# Reading the interface between a nanobody and RecX

The target is the regulatory protein RecX from Geodermatophilaceae, possibly a single domain of it. The binder is a 116-residue nanobody. Every structure here is computed, and every verdict on binding comes from calculation rather than experiment.

Target: MVADADRAEEHAFGYCLRRLTSAARTEHDLAGKLRERGYEDGVVDAVLGRLRRLGYVDDAQFADQWVRSRSRSKALAAPMLRQELRRKGVDEELIEAALRDGVDSDDDARALALLRRKLPGVLPAERSELDRLKRRLGGMLARKGYDGARVWRLVDAALSETGQVASVPTDE

Starting design: EVQLVESGGGLVQAGGSLGLSCSASGLDFGYFNFGWYRQAPGKQREFVARITFNGDTNYADTVKGRFTISRDNAKNTVYLQMNSLKPEDTAVYYCSSSLGSYTNYWGQGTLVTVSS

Predicted starting complex, target first:
Amino acid sequence: MVADADRAEEHAFGYCLRRLTSAARTEHDLAGKLRERGYEDGVVDAVLGRLRRLGYVDDAQFADQWVRSRSRSKALAAPMLRQELRRKGVDEELIEAALRDGVDSDDDARALALLRRKLPGVLPAERSELDRLKRRLGGMLARKGYDGARVWRLVDAALSETGQVASVPTDE
Amino acid sequence: EVQLVESGGGLVQAGGSLGLSCSASGLDFGYFNFGWYRQAPGKQREFVARITFNGDTNYADTVKGRFTISRDNAKNTVYLQMNSLKPEDTAVYYCSSSLGSYTNYWGQGTLVTVSS
């Protein structure tokens, strides 16, 4: 008689649906949560298979949404997005497909857009203040996964586009 | 095979009322969020109303106070009650569904024509 396994599968399936109502989830996350709750591997595999067949979980779609959302909101470069998706347990093939399809092929444009948002409307006139600004912007891009040579080229490009140096604000 | 089937569209005079239904099958209805969108000829599809799995509602500014979205989980049905209809409400109305943020299903649409 398999009534206990069928009952366990239905309970585990309902649990996964409740988690999915609040956010997109990877198969890895759902499997881990089910195992934490004590479901046997056979039940976990059956539930994940069912969720996949119904289209309720889809790691390729998760990766695509993650890449678009995180690159737009935080301007993360591909290496950082890859690291984040690996931590989510997404298969490497799906990660690379999402990066190819979902990240704008022009990482420089995304980085420049971020830099423009962080730049003052008028650049500091003092060299020491300009150097401090450059280091801050460069560090920001480096933390988002942009490589070092690209970082400084992009910071310099953004500064050149602004062009205007702060005048002494002696009058109103 | 998820299916969303809209019904209740038709011709109505300005100032009148019309109720739309969206019957859902092939999905675990109570876990899904549902919405209504509409598309007038030559225009992009636009948001009308949404109801979450827990009953919270949200409306486009253009329909607030005139339209009401509701759901009946026992009947696997979502409703859009449209009151005080205007000619600019003329459109094909589409039902949609999602689970969390990633799966959207769409109906075929039902035509609503509001004559002046």

Residues are numbered sequentially along each chain, without an antibody numbering scheme. The nanobody starts out across the target's helical stretch around L17 and T21 and a loop bearing Y56. In CDR1, D28 touches L17 and hydrogen-bonds to Y56, Y31 lies along the helix, and F32 meets Y56. From CDR2, F53 reaches T21. In CDR3, L99 contacts L20, T21 and Y56, G100 hydrogen-bonds to L20, and Y102 extends to a second helix around Q61. The binder's T103 and Y105 hydrogen-bond to the target's backbone at G55 and L54, respectively.

Each mutant is made from the best design so far and compared with it. Mutations are always in the binder.

## The flanks of the interface

What does F53H do in CDR2, where the phenylalanine rests against the target's T21?

Result: The mutation is predicted to be tolerated, and the starting design stays in place. Histidine only grazes T21, which suggests that close packing here contributes little.

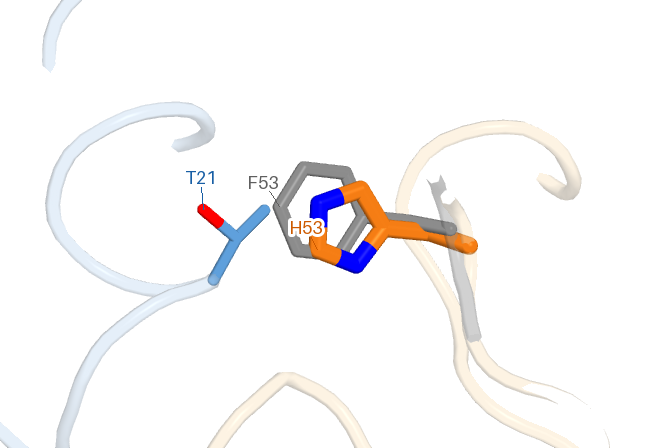
F53H beside the target's T21, with the old side chain in gray, the new one in orange and target residues in blue. The close-ups each come from a single predicted structure, whose polar contacts are dashed; the description keeps to bonds found in a majority of the models.

Y102 contacts the target's A24, V57, D58, Q61, F62 and Q65, with hydrogen bonds to Q61 and the D58 backbone. How does Y102S fare?

Result: It comes out behind in the prediction, and the binder can no longer be placed reliably. Serine is probably too small to cover the surface that the ring spans.

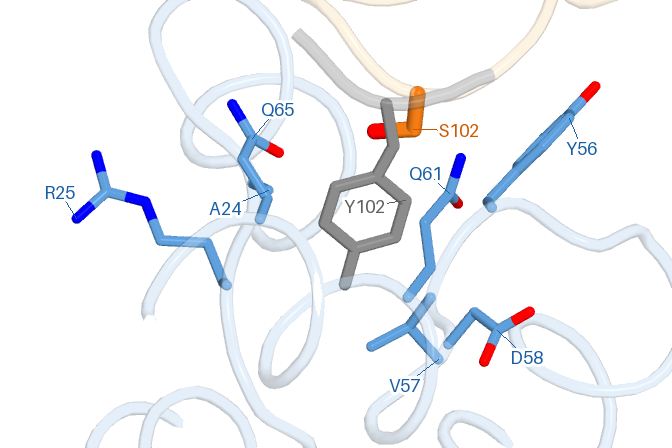
Y102S with the target's A24, V57, D58, Q61 and Q65.

F32 lies against the target's Y56, S101 brushes A24 and Q65, and Y105 hydrogen-bonds to the L54 backbone. What follows from F32T + S101N + Y105L?

Result: The combination is predicted to be damaging and leaves the binding mode uncertain. Removing two aromatic side chains could be responsible, but no single mutation can be blamed.

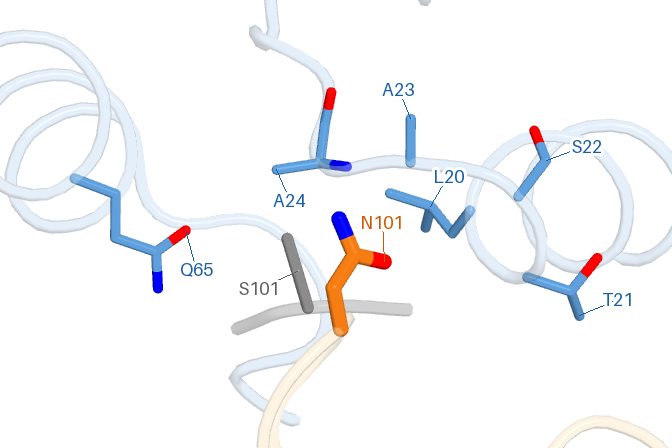
S101N near the target's A24 and Q65, with the mutant overlaid on the earlier design's pose.

## CDR3 against the target's L20 backbone

G100 forms a backbone-to-backbone hydrogen bond with the target's L20. What is the effect of G100L?

Result: This is a predicted loss, with no dependable placement of the binder. A branched, nonpolar side chain may fit poorly so close to the target's polar backbone.

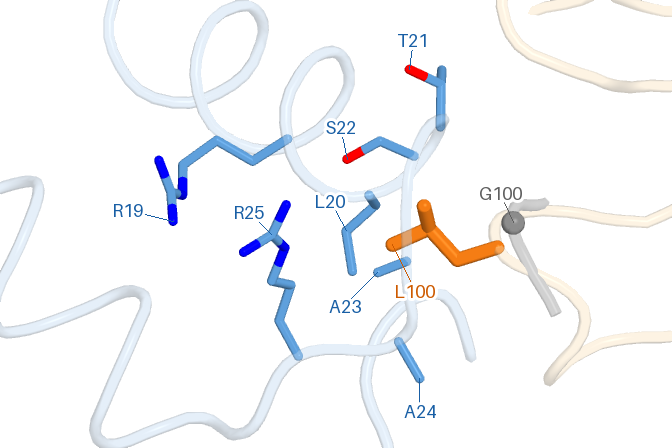
G100L near the target's L20, T21, A23 and A24, with the mutant overlaid on the earlier design's pose.

What does G100N do at the same glycine, again starting from its backbone bond to the target's L20?

Result: The modelled interface improves greatly, and this mutant becomes the best design so far. Asparagine hydrogen-bonds to the L20 backbone and nestles against A23 and A24. Elsewhere, the binder's D28 gains contact with F13, while Y102 gives up V57 and D58, hydrogen bond included. The amide probably suits this spot because it satisfies the target's backbone while filling space that glycine leaves empty.

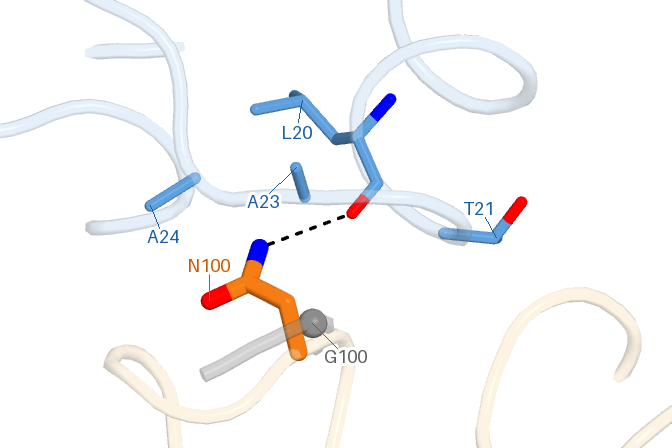
G100N with the target's L20, T21, A23 and A24.

With N100 bonded to the target's L20 backbone and touching A23 and A24, how does N100S compare?

Result: Serine is predicted to destabilize the complex, so asparagine stays. The hydrogen bond disappears, and only faint contact with L20, A23 and A24 remains. The hydroxyl seems to lack the amide's reach.

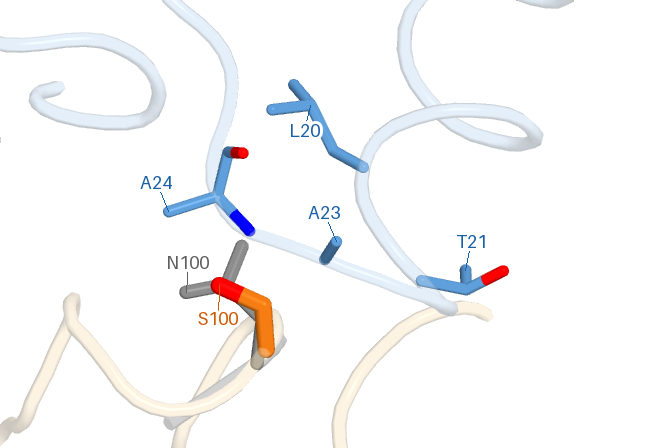
N100S with the target's L20, T21, A23 and A24.

## CDR2 and the CDR3 side chains

F53 touches the target's T21, and the binder's N54 has no lasting partner. Y102 now meets A24, F62 and Q65, and its backbone hydrogen-bonds to Q61. What happens with F53H + N54E + Y102L?

Result: The mutant comes out ahead in the prediction, and all three mutations are carried forward. H53 sits against T21, and E54 makes no steady contact. L102 keeps the tyrosine's partners and backbone bond, and also presses against Q61. Leucine may fit this patch more snugly, and F53H alone made little difference earlier, but the gain cannot be assigned to any one mutation.

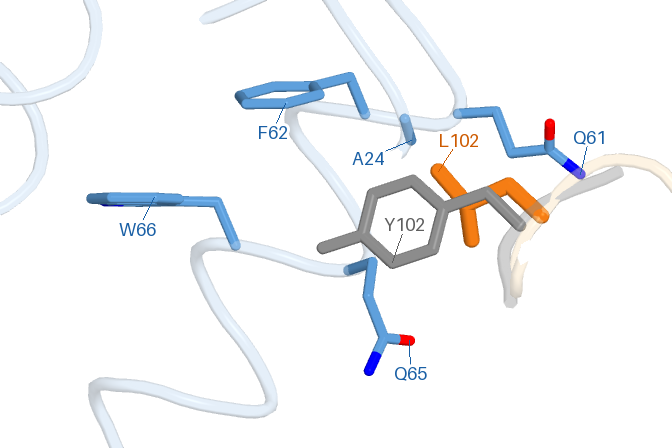
Y102L with the target's A24, Q61, F62, Q65 and W66.

L99 sits among the target's L20, T21 and Y56. How does the complex respond to L99H?

Result: The modelled interface deteriorates sharply, and the binder has no clear position on the target. A flat, polar ring is probably a poor match for this largely hydrophobic spot.

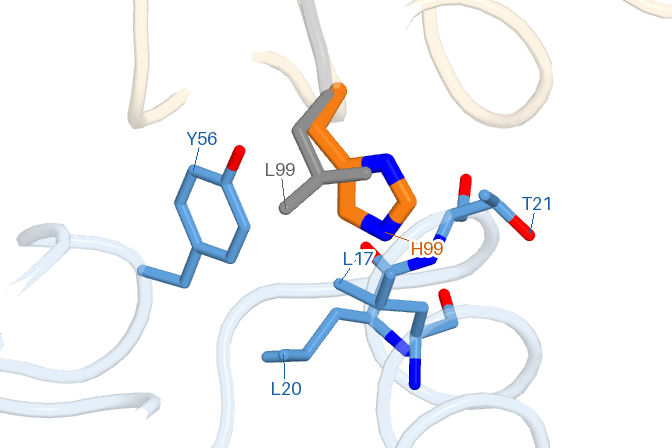
L99H among the target's L17, L20, T21 and Y56, with the mutant overlaid on the earlier design's pose.

L102 contacts the target's A24, Q61, F62 and Q65, with a backbone hydrogen bond to Q61. What does L102I do?

Result: The prediction is essentially unchanged, and leucine is kept. Isoleucine touches the same residues without the backbone bond, while the binder's S101 gains a hydrogen bond to Q65. Hydrophobic bulk appears to matter more here than exact branching.

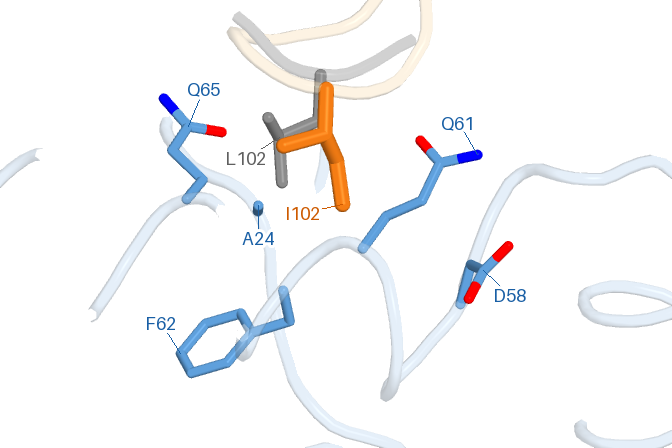
L102I with the target's A24, D58, Q61, F62 and Q65.

## Around the target's Y56

The ring of F32 lies against the target's Y56. What is the outcome of F32N?

Result: It is a large predicted loss. Asparagine hardly reaches Y56, and the binder's D28 also loses its packing against that residue. New contacts, from L99 to L17 and from Y105 to the L54 backbone, do not compensate. The phenyl ring probably both covers Y56 and steadies CDR1 around it.

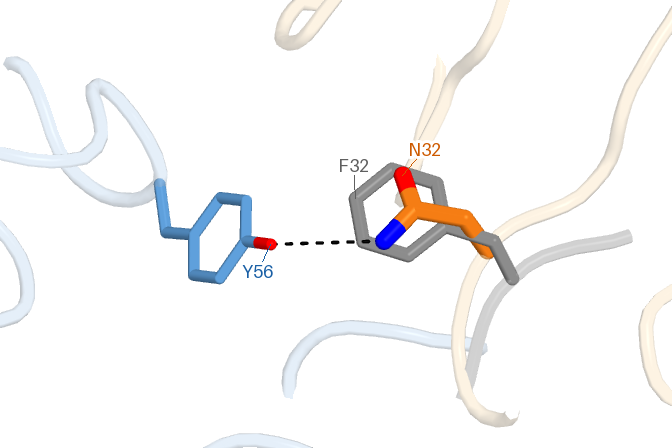
F32N beside the target's Y56.

L27 skims the target's Y56, S98 has no steady target contact, and T103 now rests on Y56. How does L27V + S98A + T103V fare?

Result: The set is predicted to be tolerated but is not carried forward. Each new residue behaves much like the one it replaces, although the binder's L102 loses its backbone bond to Q61. Valine resembles threonine in shape, which may explain why position 103 stays against Y56.

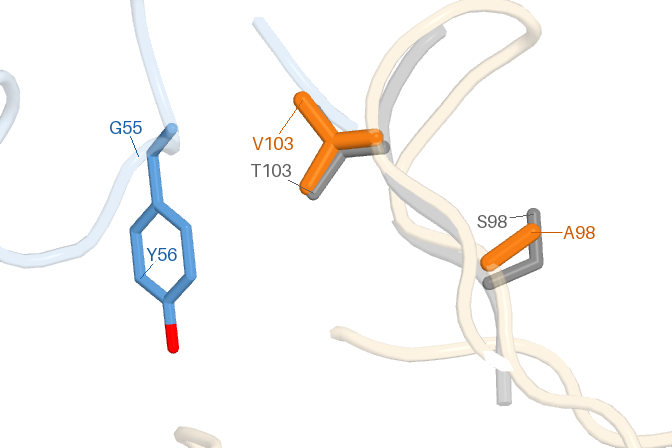
T103V and S98A with the target's G55 and Y56.

Back at the contact between F32 and the target's Y56, what does F32M do?

Result: Methionine is predicted to be damaging, though less so than asparagine. It makes only glancing contact with Y56. The binder's Y105 gains a bond to the L54 backbone, and L102 loses its bond to Q61. A flexible hydrophobic chain seems only a partial substitute for the flat ring.

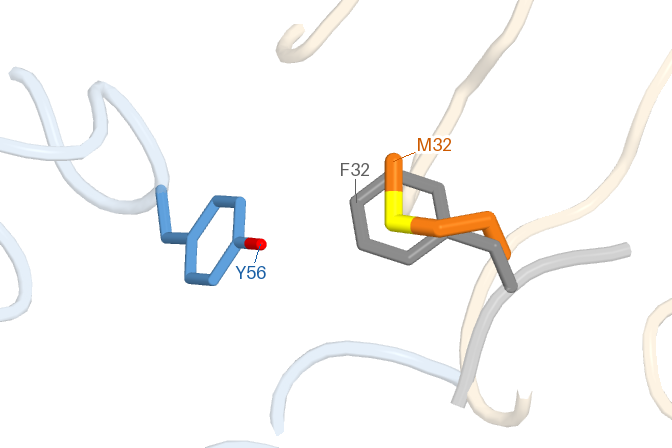
F32M beside the target's Y56.

What about L99Q, at the leucine that contacts the target's L20, T21 and Y56?

Result: Glutamine is predicted to destabilize the complex severely, and no trustworthy binding mode emerges. Together with the histidine mutant, this suggests that a polar group is costly to bury here.

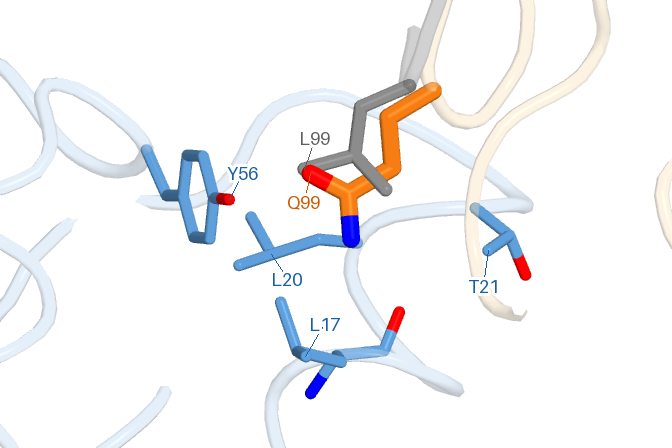
L99Q among the target's L17, L20, T21 and Y56, with the mutant overlaid on the earlier design's pose.

## Across the CDR loops

The binder's D56, in CDR2, makes no steady contact with RecX. What is the effect of D56S?

Result: The mutation is neutral in the prediction, and aspartate remains. Serine does not engage the target either, so this position appears to lie outside the interface.

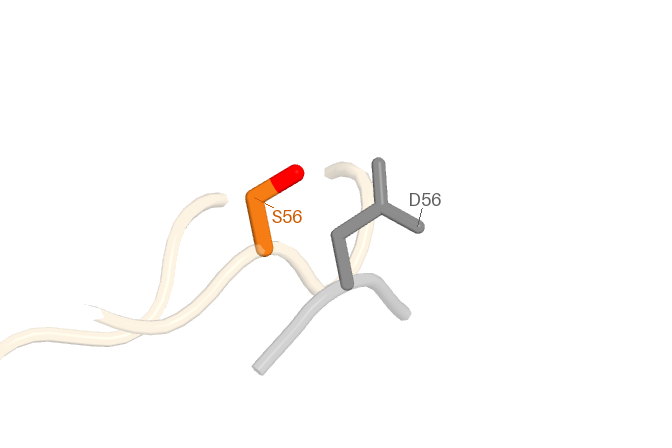
D56S, with no target residue close enough to be drawn.

In the best design so far, Y31 lies along the target's L17 and R18. How does Y31M compare?

Result: The mutant falls behind in the prediction. Methionine touches L17, R18 and T21, but the binder's D28 loses contact with F13. A broad ring may brace CDR1 against the helix better, though the contacts alone do not settle this.

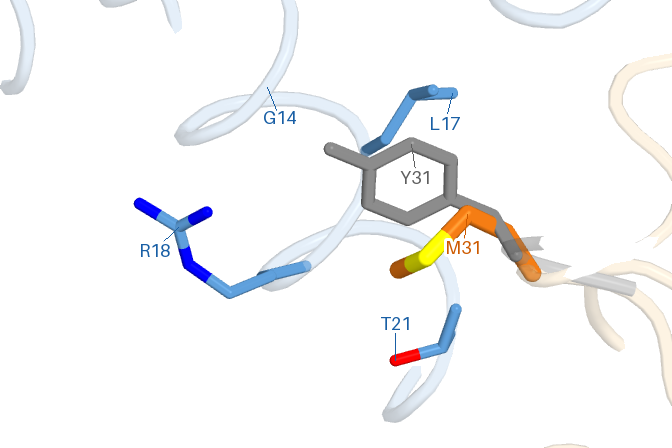
Y31M with the target's G14, L17, R18 and T21.

G26 brushes the target's Y56, and F32 lies against it. D28 touches F13, L17 and Y56, and hydrogen-bonds to Y56 through both backbone and side chain. What follows from G26L + D28E + F32Y?

Result: The modelled interface deteriorates badly, and the binder's placement becomes unreliable. Each mutation adds bulk near Y56, so crowding or disrupted hydrogen bonds are plausible causes. Their separate effects are unknown.

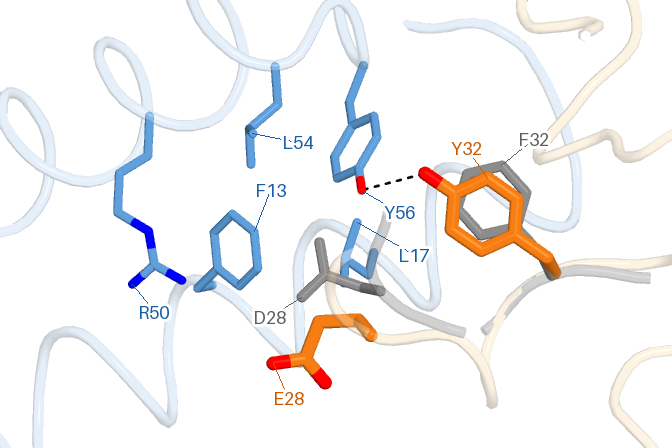
D28E and F32Y with the target's F13, L17, R50, L54 and Y56.

N33, in CDR1, has no lasting contact with the target. What does N33D do?

Result: The mutation is predicted to be advantageous and joins the best design so far. Aspartate makes no steady target contact either, so the contacts do not explain the gain. An effect on loop shape or longer-range electrostatics is possible.

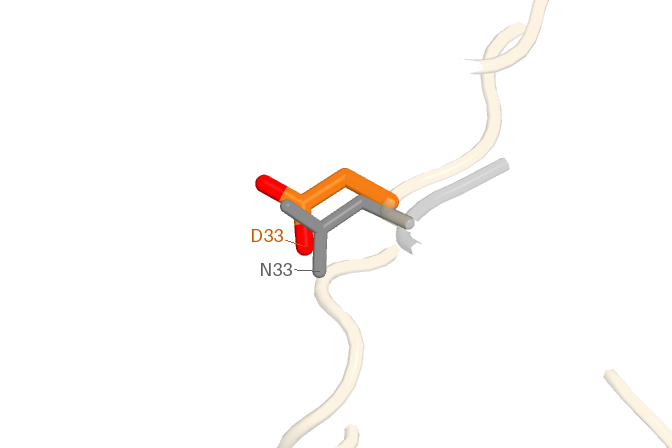
N33D, with no target residue close enough to be drawn.

N100 hydrogen-bonds to the target's L20 backbone and touches A23 and A24. How does N100T fare?

Result: It is a large predicted loss, and asparagine is retained. Threonine contacts L20, A23 and A24 but lacks the hydrogen bond, as serine does. Packing alone appears insufficient, and branching near the backbone may also strain the loop.

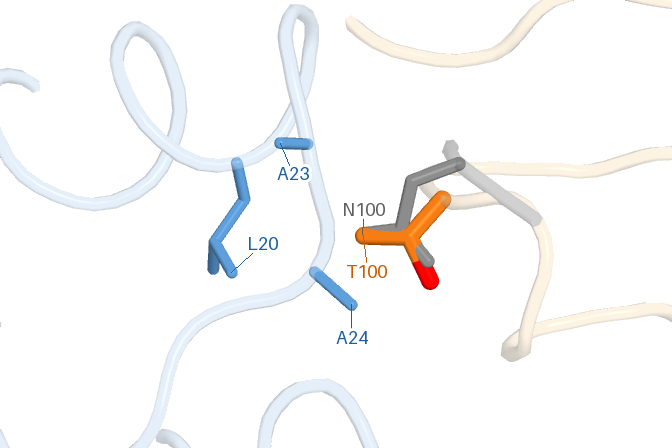
N100T with the target's L20, A23 and A24.

## What RecX wants from a binder

The best design overall carries N33D + F53H + N54E + G100N + Y102L. It comes out far ahead of the starting design in the prediction, and its interface is modelled with confidence.

Final design: EVQLVESGGGLVQAGGSLGLSCSASGLDFGYFDFGWYRQAPGKQREFVARITHEGDTNYADTVKGRFTISRDNAKNTVYLQMNSLKPEDTAVYYCSSSLNSLTNYWGQGTLVTVSS

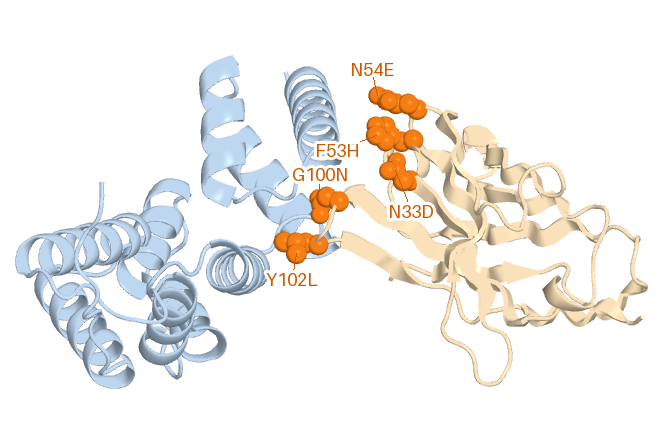
The whole final complex, with the target in pale blue, the binder in pale orange and the side chains that differ from the start as orange spheres.

In CDR3, the predictions favor leucine at 99 against the target's L20, T21 and Y56, and asparagine at 100 to bond to the L20 backbone beside A23 and A24. At 102 they favor a sizeable hydrophobic side chain facing the target's A24, Q61, F62 and Q65, with leucine and isoleucine about equal.

In CDR1, they favor phenylalanine at 32 against the target's Y56 and tyrosine at 31 along L17 and R18. The binder's D28 hydrogen-bonds to Y56 and looks worth keeping, although it is never mutated alone. Aspartate is preferred at 33 for reasons that remain unclear, while binder positions 53 and 56 have some latitude.

The predictions argue against polar side chains at 99, against leucine, serine or threonine at 100, and against serine at 102. They also disfavor giving up the rings at 31 and 32, or enlarging several CDR1 residues at once around the target's Y56.